The target is a bacterial adenosylcobinamide kinase.

Target sequence: MDGAAGSGRRLVFVLGGARSGKSAFAQRLCESLAGGGLYLATARALDDEMRERIRRHRSSRSERWTTVEEPLRVVEVLEETDAPVVLLDCLTLWLSNLLGAGLDDRAAAGEAERLVRLFGDDAAAHGPPQTVVAVSNEVGLGIVPENALARRFRDLAGSVNRTVAAAAHEVHFIAAGLPVRLK

Starting nanobody, numbered sequentially along the chain: QVQLVESGGGLVQAGGSLRLSCAASGNIYGEFDVGWYRQTPGSQRELVATIEFIGFILAGNTNYVDSVKGRFTISGDNAKNTVYLQMSSLKPEDTAVYYCNLDVHGSDPDLEYDYWGQGTQVTVSS

The two are predicted to dock like this:
Amino acid sequence: MDGAAGSGRRLVFVLGGARSGKSAFAQRLCESLAGGGLYLATARALDDEMRERIRRHRSSRSERWTTVEEPLRVVEVLEETDAPVVLLDCLTLWLSNLLGAGLDDRAAAGEAERLVRLFGDDAAAHGPPQTVVAVSNEVGLGIVPENALARRFRDLAGSVNRTVAAAAHEVHFIAAGLPVRLK
Amino acid sequence: QVQLVESGGGLVQAGGSLRLSCAASGNIYGEFDVGWYRQTPGSQRELVATIEFIGFILAGNTNYVDSVKGRFTISGDNAKNTVYLQMSSLKPEDTAVYYCNLDVHGSDPDLEYDYWGQGTQVTVSS
């Protein structure tokens, strides 16, 4: 009995390097779970021309999928939605956005902890079962950057990825388009 | 809306150095590459160097065209929303208008979108 006995939310975590196919895999996973849901993008169109190109591209998708662009208030969107499946794309950019908005590392990590708490035993996760598929970049396997801010971000993102993975029900690592189940 | 402003061009003697700057106005939320391109009259713009970003945070990956490897360095200053092209050992064939490009992308190549600066002239004499 899901949703009625505790948290109605399930977290699936998808990791991969840049251009690994992680977003395509996460999208296919979301579509296999439900015929519709919420695409929660932490990217935002930079002008109206870009937004219109994105809108035209997405018109080939099922009408049962809603897109929300939210660079910062991810937890709030997740608390308010009743979509049965949410594709959160992506955590790494979300952390970058938080730092860009003026949060320090501790505060940004605190937002990730707020996210994780949505999937705990707390009765705050009400309503029908919901699955969130969260996408993040694996940033720790590359060459150590020379830029100190990039090194700091790499460390923060790695720590957040560990926190999210510990809370997730499933963890997939995508290498060259091929998934490896880690949890 | 995002605008890109290049600066730092000018006249320099062969063997000299210049630092070009590309400052972005506005918040950038997305995965993108910043690139420097150059163009001489009658030719297409050609890539010089790129650097990857996740939002304004530098991801660290850079690429260079072979003709500038070892002479040019692309770098970023996240606090200033600015990307630099440090050019050294300049040659007369480096003379061109240099353009900053912001290439917004994701995993879907059909969603790429470019922003371009107005360009800055680099002239390398004798």
């Amino acid at each position: 009995m899901d949703g009625a006995a505790g948290s109605g939310r399930r977290l699936v975590f998808v990791l991969g390097g840049a251009r690994s196919g992680k977003s395509a895999f996460a999208q296919r996973l979301c579509e296999s779970l439900a015929g519709g849901g919420l695409y929660l993008a932490t990217a935002r169109a930079l002008d109206d021309e870009m937004r219109e190109r994105i809108r035209r591209h997405r018109s080939s998708r099922s009408e049962r999928w809603t897109t929300v662009e939210e660079p910062l208030r991810v937890v709030e969107v997740l608390e308010e939605t009743d979509a049965p499946v949410v594709l959160l794309d992506c955590l790494t950019l979300w952390l970058s956005n938080l730092l860009g908005a003026g949060l320090d590392d501790r505060a940004a990590a605190g937002e990730a902890e707020r996210l994780v708490r949505l999937f705990g035993d707390d009765a705050a996760a009400h309503g029908p079962p919901q699955t969130v598929v969260a996408v993040s970049n694996e940033v720790g396997l590359g060459i150590v950057p020379e830029n100190a801010l990039a090194r700091r971000f790499r460390d923060l993102a790695g720590s957040v990825n560990r926190t999210v993975a510990a809370a997730a029900h499933e963890v997939h690592f995508i290498a060259a388009g091929l998934p490896v189940r880690l949890k | 809306q995002v605008q890109l402003v290049e600066s730092g061009g000018g006249l320099v003697q062969a063997g000299g150095s210049l630092r070009l700057s590309c400052a972005a106005s506005g918040n950038i939320y997305g995965e993108f590459d910043v690139g420097w391109y150059r163009q001489t009259p009658g030719s297409q713009r050609e890539l010089v160097a790129t650097i990857e970003f996740i939002g304004f945070i530098l991801a660290g990956n850079t690429n260079y065209v072979d003709s500038v490897k070892g002479r040019f360095t692309i770098s970023g200053d996240n606090a200033k929303n600015t990307v630099y092209l440090q050019m050294s050992s300049l040659k007369p064939e480096d003379t061109a208008v240099y353009y900053c490009n912001l290439d917004v992308h994701g995993s879907d190549p059909d969603l790429e979108y470019d922003y371009w600066g107005q360009g800055t002239q680099v002239t390398v004499s004798s």

All structures and outcomes here were computed rather than measured, with effects on binding inferred from models of the complex.

The first candidate carried Phe56→Tyr in the nanobody's CDR2. The starting design, its parent, could not be placed reliably on the target, so Phe56 had no known partners. The mutation was expected to leave affinity about the same. Adding a hydroxyl to the ring did not settle the binding mode.

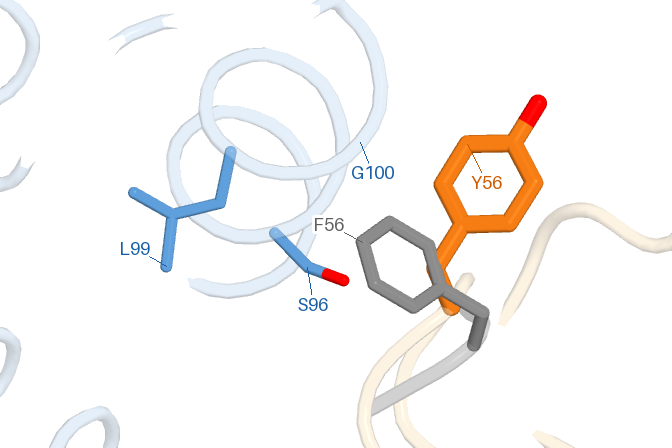
Phe56→Tyr with target Ser96, Leu99 and Gly100; in the close-ups, the old side chain is gray, the new one orange and the target's residues blue. Here and below, any dashes link polar atoms that lie close in one sampled model; the description keeps to bonds found in a majority of the models.

Ile28→Met/Ile57→Gln/Val104→Met/His105→Asp altered all three CDRs at residues with no assignable contacts. Together the mutations were expected to reduce affinity. The placement remained uncertain, and no single change could be blamed.

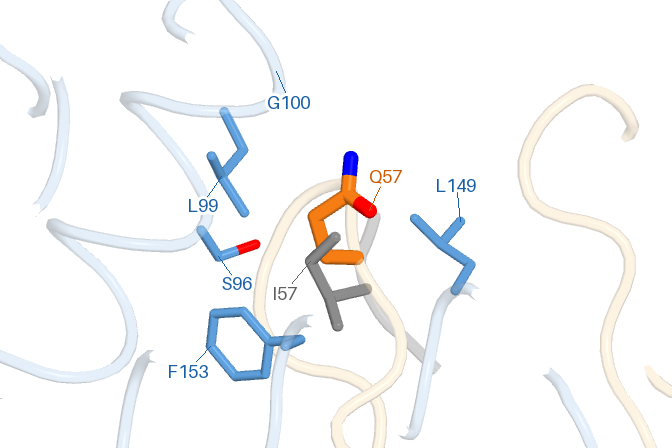
Ile57→Gln with target Ser96, Leu99, Gly100, Leu149 and Phe153.

Tyr113→Pro replaced a CDR3 aromatic whose partners were likewise unknown. Predicted affinity fell. Proline restricts the backbone and removes its amide hydrogen, which may have hindered the loop, but there was no dependable complex to support this.

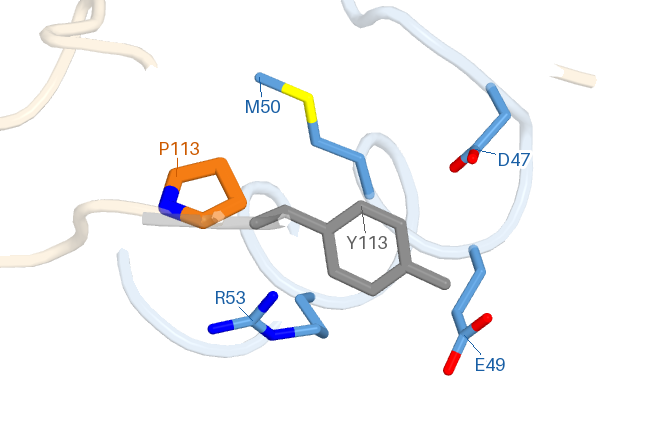
Tyr113→Pro with target Asp47, Glu49, Met50 and Arg53.

Phe56→Asn exchanged the CDR2 ring, still without defined contacts, for a small polar amide. No real change in affinity was expected. Like tyrosine, asparagine left the nanobody's position unresolved.

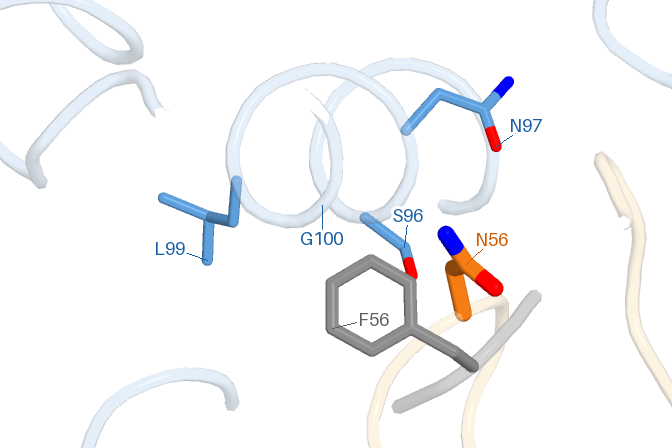
Phe56→Asn with target Ser96, Asn97, Leu99 and Gly100.

In CDR3, Ser107→Arg put a long, positive side chain in place of a small one with no established partner. This was expected to reduce affinity. The model was again too uncertain to show why.

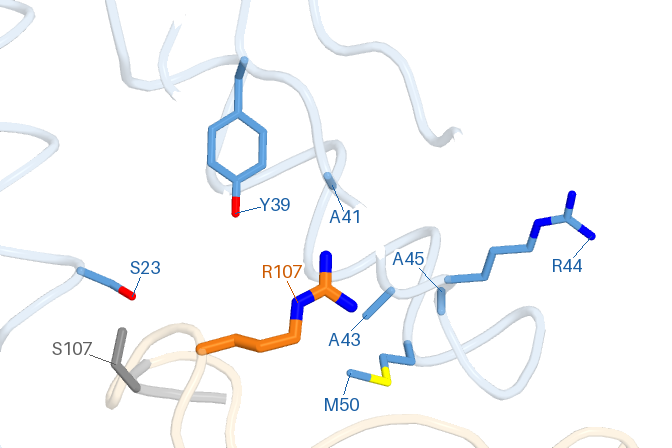
Ser107→Arg with target Ser23, Tyr39, Ala41, Ala43, Arg44, Ala45 and Met50.

His105→Asp was then tried alone, adding a negative charge at a CDR3 position whose surroundings were undefined. Lower affinity was predicted, with no trustworthy contacts to explain it. The mutation may therefore have contributed to the earlier four-mutation result.

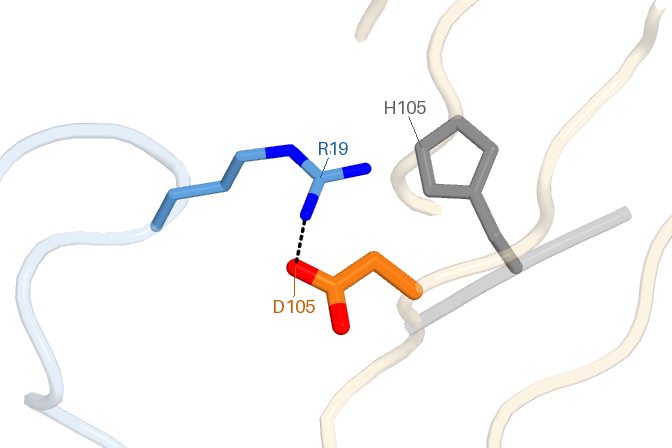
His105→Asp with target Arg19.

Gly30→Ala added a methyl group in CDR1, where the glycine had no identifiable contacts. It was expected to enhance affinity greatly, and this candidate became the parent. The nanobody now had a well-defined place on the target, although Ala30 itself only grazed target Ala43 and Leu93. Such light contact seemed too little to account for the gain. More plausibly, alanine narrowed the backbone's freedom and favored a CDR1 shape that fitted the site.

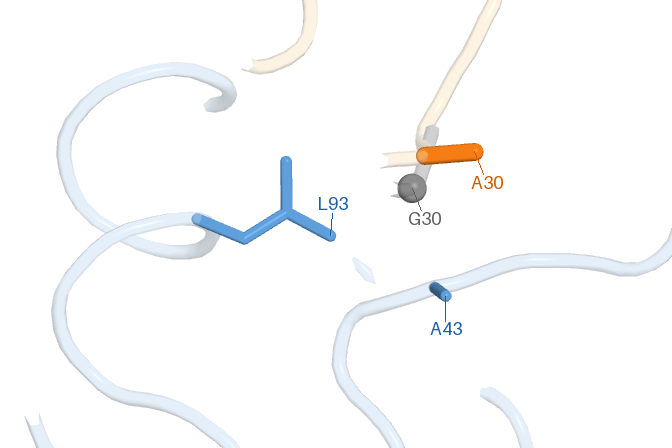
Gly30→Ala with target Ala43 and Leu93.

Asp110→Ser changed a CDR3 residue that lay against His57 in a target helix. Affinity was expected to hold roughly steady, and the parent was kept. Serine formed a hydrogen bond to the same histidine, suggesting that one modest contact had replaced another and that the negative charge was dispensable.

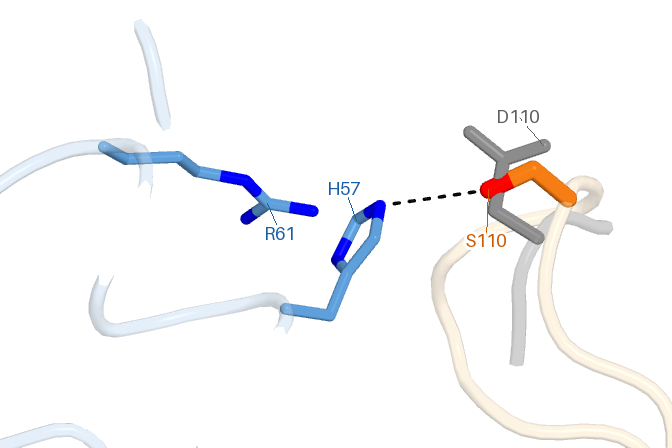
Asp110→Ser with target His57 and Arg61.

Val104, also in CDR3, touched target Leu46 and Met50 before the mutation Val104→Thr. The prediction was for essentially unchanged affinity, so threonine was not adopted. It kept the Leu46 contact and lost Met50. Its branched shape resembles valine's, which probably made the extra polarity tolerable.

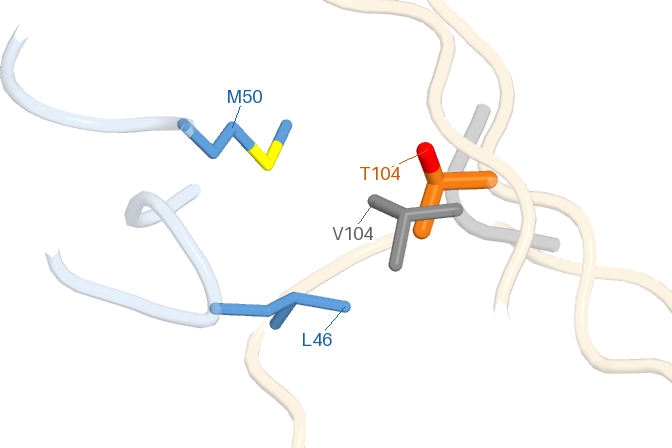
Val104→Thr with target Leu46 and Met50.

The next candidate combined Ile28→Thr/Phe56→Asn/Ser107→Asp/Asp108→Asn. In the parent, Ile28 rested on target Leu46, while Phe56 covered target Leu99, Gly100 and Leu149 and made a backbone hydrogen bond to Ser96. Ser107 hydrogen-bonded to target Ser23, and Asp108 had a hydrogen bond to target His57 and a salt bridge with Arg61. The set was expected to reduce affinity.

Thr28 scarcely reached Leu46, Asn56 kept only its backbone bond, and the nanobody's Ile57 lost its own bond to Ser96. Asn108 retained His57 but gave up the salt bridge. Asp107 gained hydrogen bonds to the backbone of target Arg19, Lys22 and Ser23, plus a salt bridge with Lys22. These new polar contacts apparently could not repay the losses elsewhere, though the individual costs were not separable.

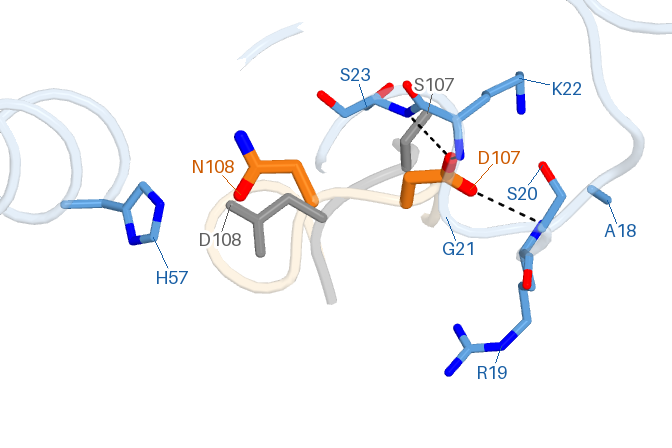
Ser107→Asp/Asp108→Asn with target Ala18, Arg19, Ser20, Gly21, Lys22, Ser23 and His57.

Ile54→Arg/Ser107→Arg/Asp110→Glu/Tyr113→His spanned CDR2 and CDR3. The nanobody's Ile54 had nestled against target Thr92 and Leu93, with a backbone hydrogen bond to Ser96. Ser107 bonded to target Ser23, Asp110 touched target His57, and Tyr113 lay along target Glu49, Met50 and Arg53, hydrogen-bonding to the glutamate. A reduction in affinity was expected.

Arg54 preserved only the backbone bond, and His113 only the Met50 contact. Arg107 formed a salt bridge with target Asp89, and Glu110 added a backbone bond to Arg53. Elsewhere, the nanobody's Leu111 lost His57 while its Tyr29 picked up target Leu72. Once more, lost nonpolar contact may have outweighed new polar interactions.

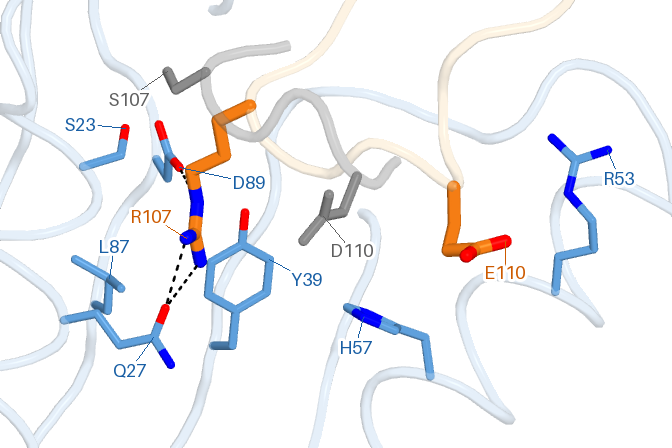
Ser107→Arg/Asp110→Glu with target Ser23, Gln27, Tyr39, Arg53, His57, Leu87 and Asp89.

Leu111→Ser shortened a CDR3 side chain that leaned on the target's Ile54 and His57. Expected affinity hardly moved, and the parent stayed. Serine only brushed target Arg53 and Ile54, so the leucine's contacts evidently contributed less than their appearance suggested.

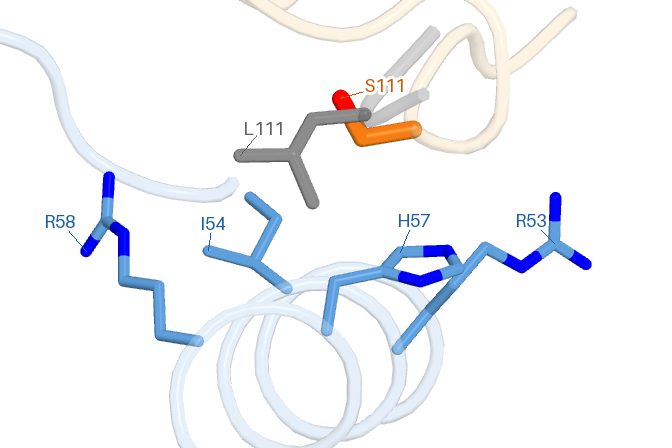
Leu111→Ser with target Arg53, Ile54, His57 and Arg58.

Phe56→Ile revisited the ring that covered target Leu99, Gly100 and Leu149 and bonded through its backbone to Ser96. This candidate was expected to bind about as well as the parent and did not replace it. Isoleucine retained all but Leu149, although neighboring Ile57 lost its backbone bond to Ser96. A smaller hydrophobic side chain seemed sufficient for this patch.

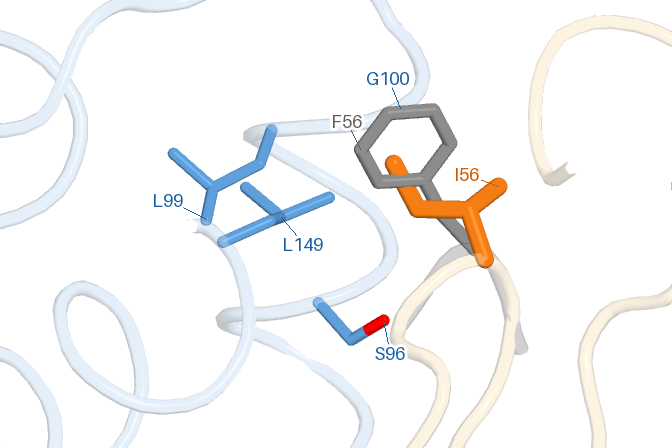
Phe56→Ile with target Ser96, Leu99, Gly100 and Leu149.

Ala30→Gly/Asp110→Asn/Leu111→Val/Tyr115→Gly paired a CDR1 reversion with three CDR3 mutations. Ala30 had lightly touched target Ala43 and Leu93, Asp110 met target His57, and Leu111 met the target's Ile54 and His57. Tyr115 lay against target Leu46 and Asp47 and hydrogen-bonded to the latter. The combination was expected to reduce affinity sharply.

The nanobody could no longer be placed reliably. Since positions 110 and 111 had each tolerated serine, the two glycines were the likelier causes: one undid the change that had established the binding mode, and the other removed an aromatic contact.

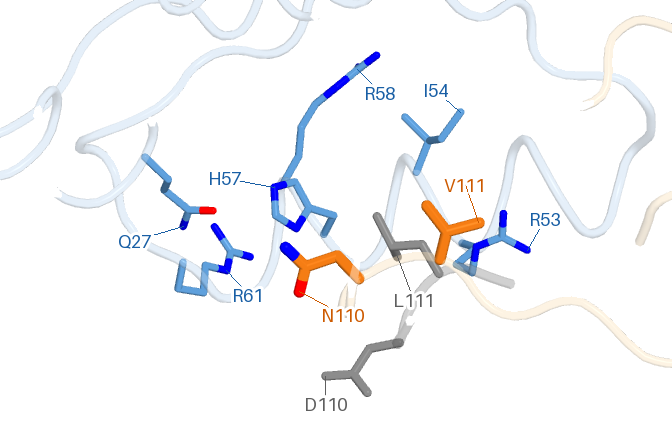
Leu111→Val/Asp110→Asn with target Gln27, Arg53, Ile54, His57, Arg58 and Arg61.

Glu31→Phe replaced a CDR1 carboxylate that made only glancing contact with target Cys90, Leu93 and Asn137. An enhancement in affinity was expected, and the mutation joined Ala30 in the parent. The ring settled against Cys90 and Leu93, and the nanobody's Tyr29 gained contact with target Ala43. Phenylalanine probably suited this nonpolar spot because it buried more surface and avoided the cost of stripping water from a charge.

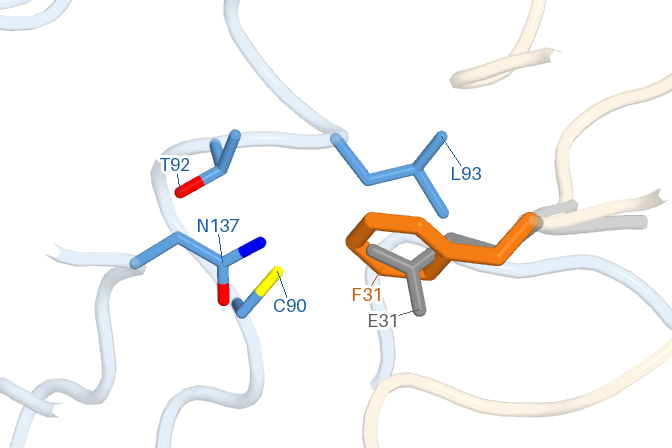
Glu31→Phe with target Cys90, Thr92, Leu93 and Asn137.

Phe56→Tyr/Pro109→Val/Glu112→Asp/Tyr113→Leu followed. Phe56 still had its backbone bond to target Ser96 and its contacts with Leu99, Gly100 and Leu149. In CDR3, Pro109 skimmed target Arg19, Glu112 had no lasting partner, and Tyr113 lay on the target's Met50, Arg53 and Ile54. These mutations were expected to enhance affinity, and all four were carried forward.

Tyr56 reproduced the phenylalanine's contacts. Val109 reached target His57, Asp112 made a backbone hydrogen bond to Arg53, and Leu113 fitted against Glu49, Met50 and Arg53. The nanobody's Val104 lost Leu46, but its Ser107 gained a backbone bond to target Lys22, and its Asp108 now touched Arg19 and bonded to that residue's backbone. This pattern suggested a better-seated CDR3, although no single mutation could be credited.

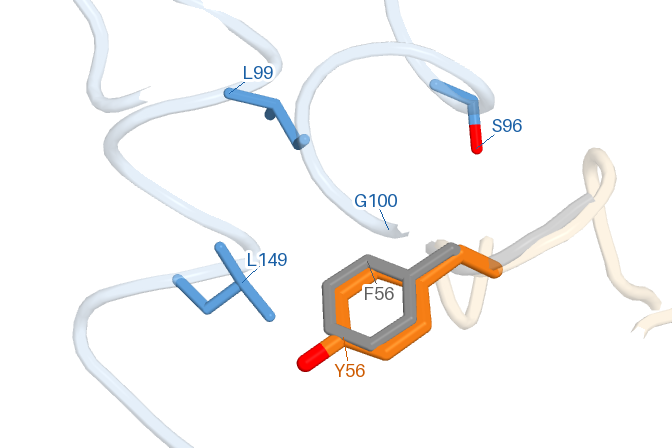
Phe56→Tyr with target Ser96, Leu99, Gly100 and Leu149.

Ala30→Gly/Tyr56→Phe/Gly106→Tyr/Leu113→Tyr restored three starting residues and added a ring in CDR3. Ala30 had been just within reach of target Ala43, Met50 and Leu93, and Gly106 had no stable contact. Tyr56 held target Ser96, Leu99, Gly100 and Leu149, and Leu113 touched target Glu49, Met50 and Arg53. Affinity was expected to drop substantially.

The nanobody shifted on the target. Tyr106 met the target's Ala43, Met50 and Ile54, and Tyr113 added a hydrogen bond to Glu49. Nanobody Leu58 and Asp108 also found new partners in target Phe153 and Arg58. However, Phe56 had no steady contact, and the nanobody's Ile54, Ile57 and Ser107 lost their links to target Thr92, Ser96 and Lys22, respectively. Phe56 and Tyr113 had both been compatible with earlier parents, so a more flexible CDR1 or the added bulk at 106 more likely caused the shift.

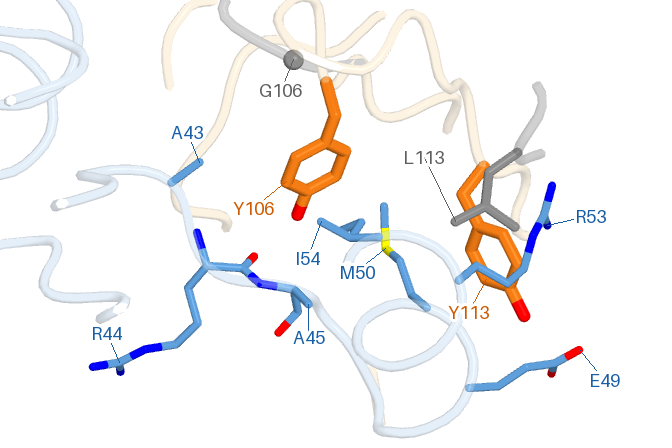
Leu113→Tyr/Gly106→Tyr with target Ala43, Arg44, Ala45, Glu49, Met50, Arg53 and Ile54.

The best design overall carried Gly30→Ala/Glu31→Phe/Phe56→Tyr/Pro109→Val/Glu112→Asp/Tyr113→Leu. It had a confidently modelled interface and was expected to bind far more tightly than the starting nanobody.

Final sequence: QVQLVESGGGLVQAGGSLRLSCAASGNIYAFFDVGWYRQTPGSQRELVATIEFIGYILAGNTNYVDSVKGRFTISGDNAKNTVYLQMSSLKPEDTAVYYCNLDVHGSDVDLDLDYWGQGTQVTVSS

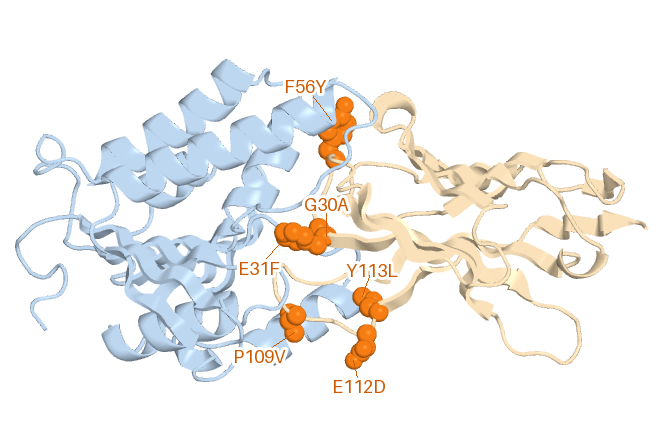
The final complex, with the target in pale blue, the nanobody in pale orange and the side chains that differ from the start as orange spheres.

For this target, the predictions favored alanine at nanobody position 30, probably to shape CDR1, and a large nonpolar ring at 31 against target Cys90 and Leu93. These were the two gains traced to single mutations. Nearby, the nanobody's Ile28 and Tyr115 covered target Leu46, and its Tyr29 lay against target Ala43, Arg44, Pro71 and Asn97. In CDR2, the models favored hydrophobic side chains at 54, 56 and 57, spread over target Thr92, Leu93, Leu99, Leu149 and Phe153, with backbone hydrogen bonds to Ser96.

CDR3 supplied the main polar anchor in the final model. Its small Ser107 bonded to target Lys22, Ser23 and Asp89, while the carboxylate of Asp108 bonded to the target backbone from Arg19 to Ser23 and paired with Lys22. The nanobody's Val109, Leu111 and Leu113 lined the target helix running from Glu49 to His57. Positions 104, 110 and 111 each tolerated a small polar residue in an earlier parent.

The predictions disfavored glycine at 30 and arginine at 107, as well as aspartate at 105 and proline at 113, though the latter two were tested only before a binding mode emerged. They also disfavored combinations that gave up nonpolar contact, even when new hydrogen bonds or salt bridges formed.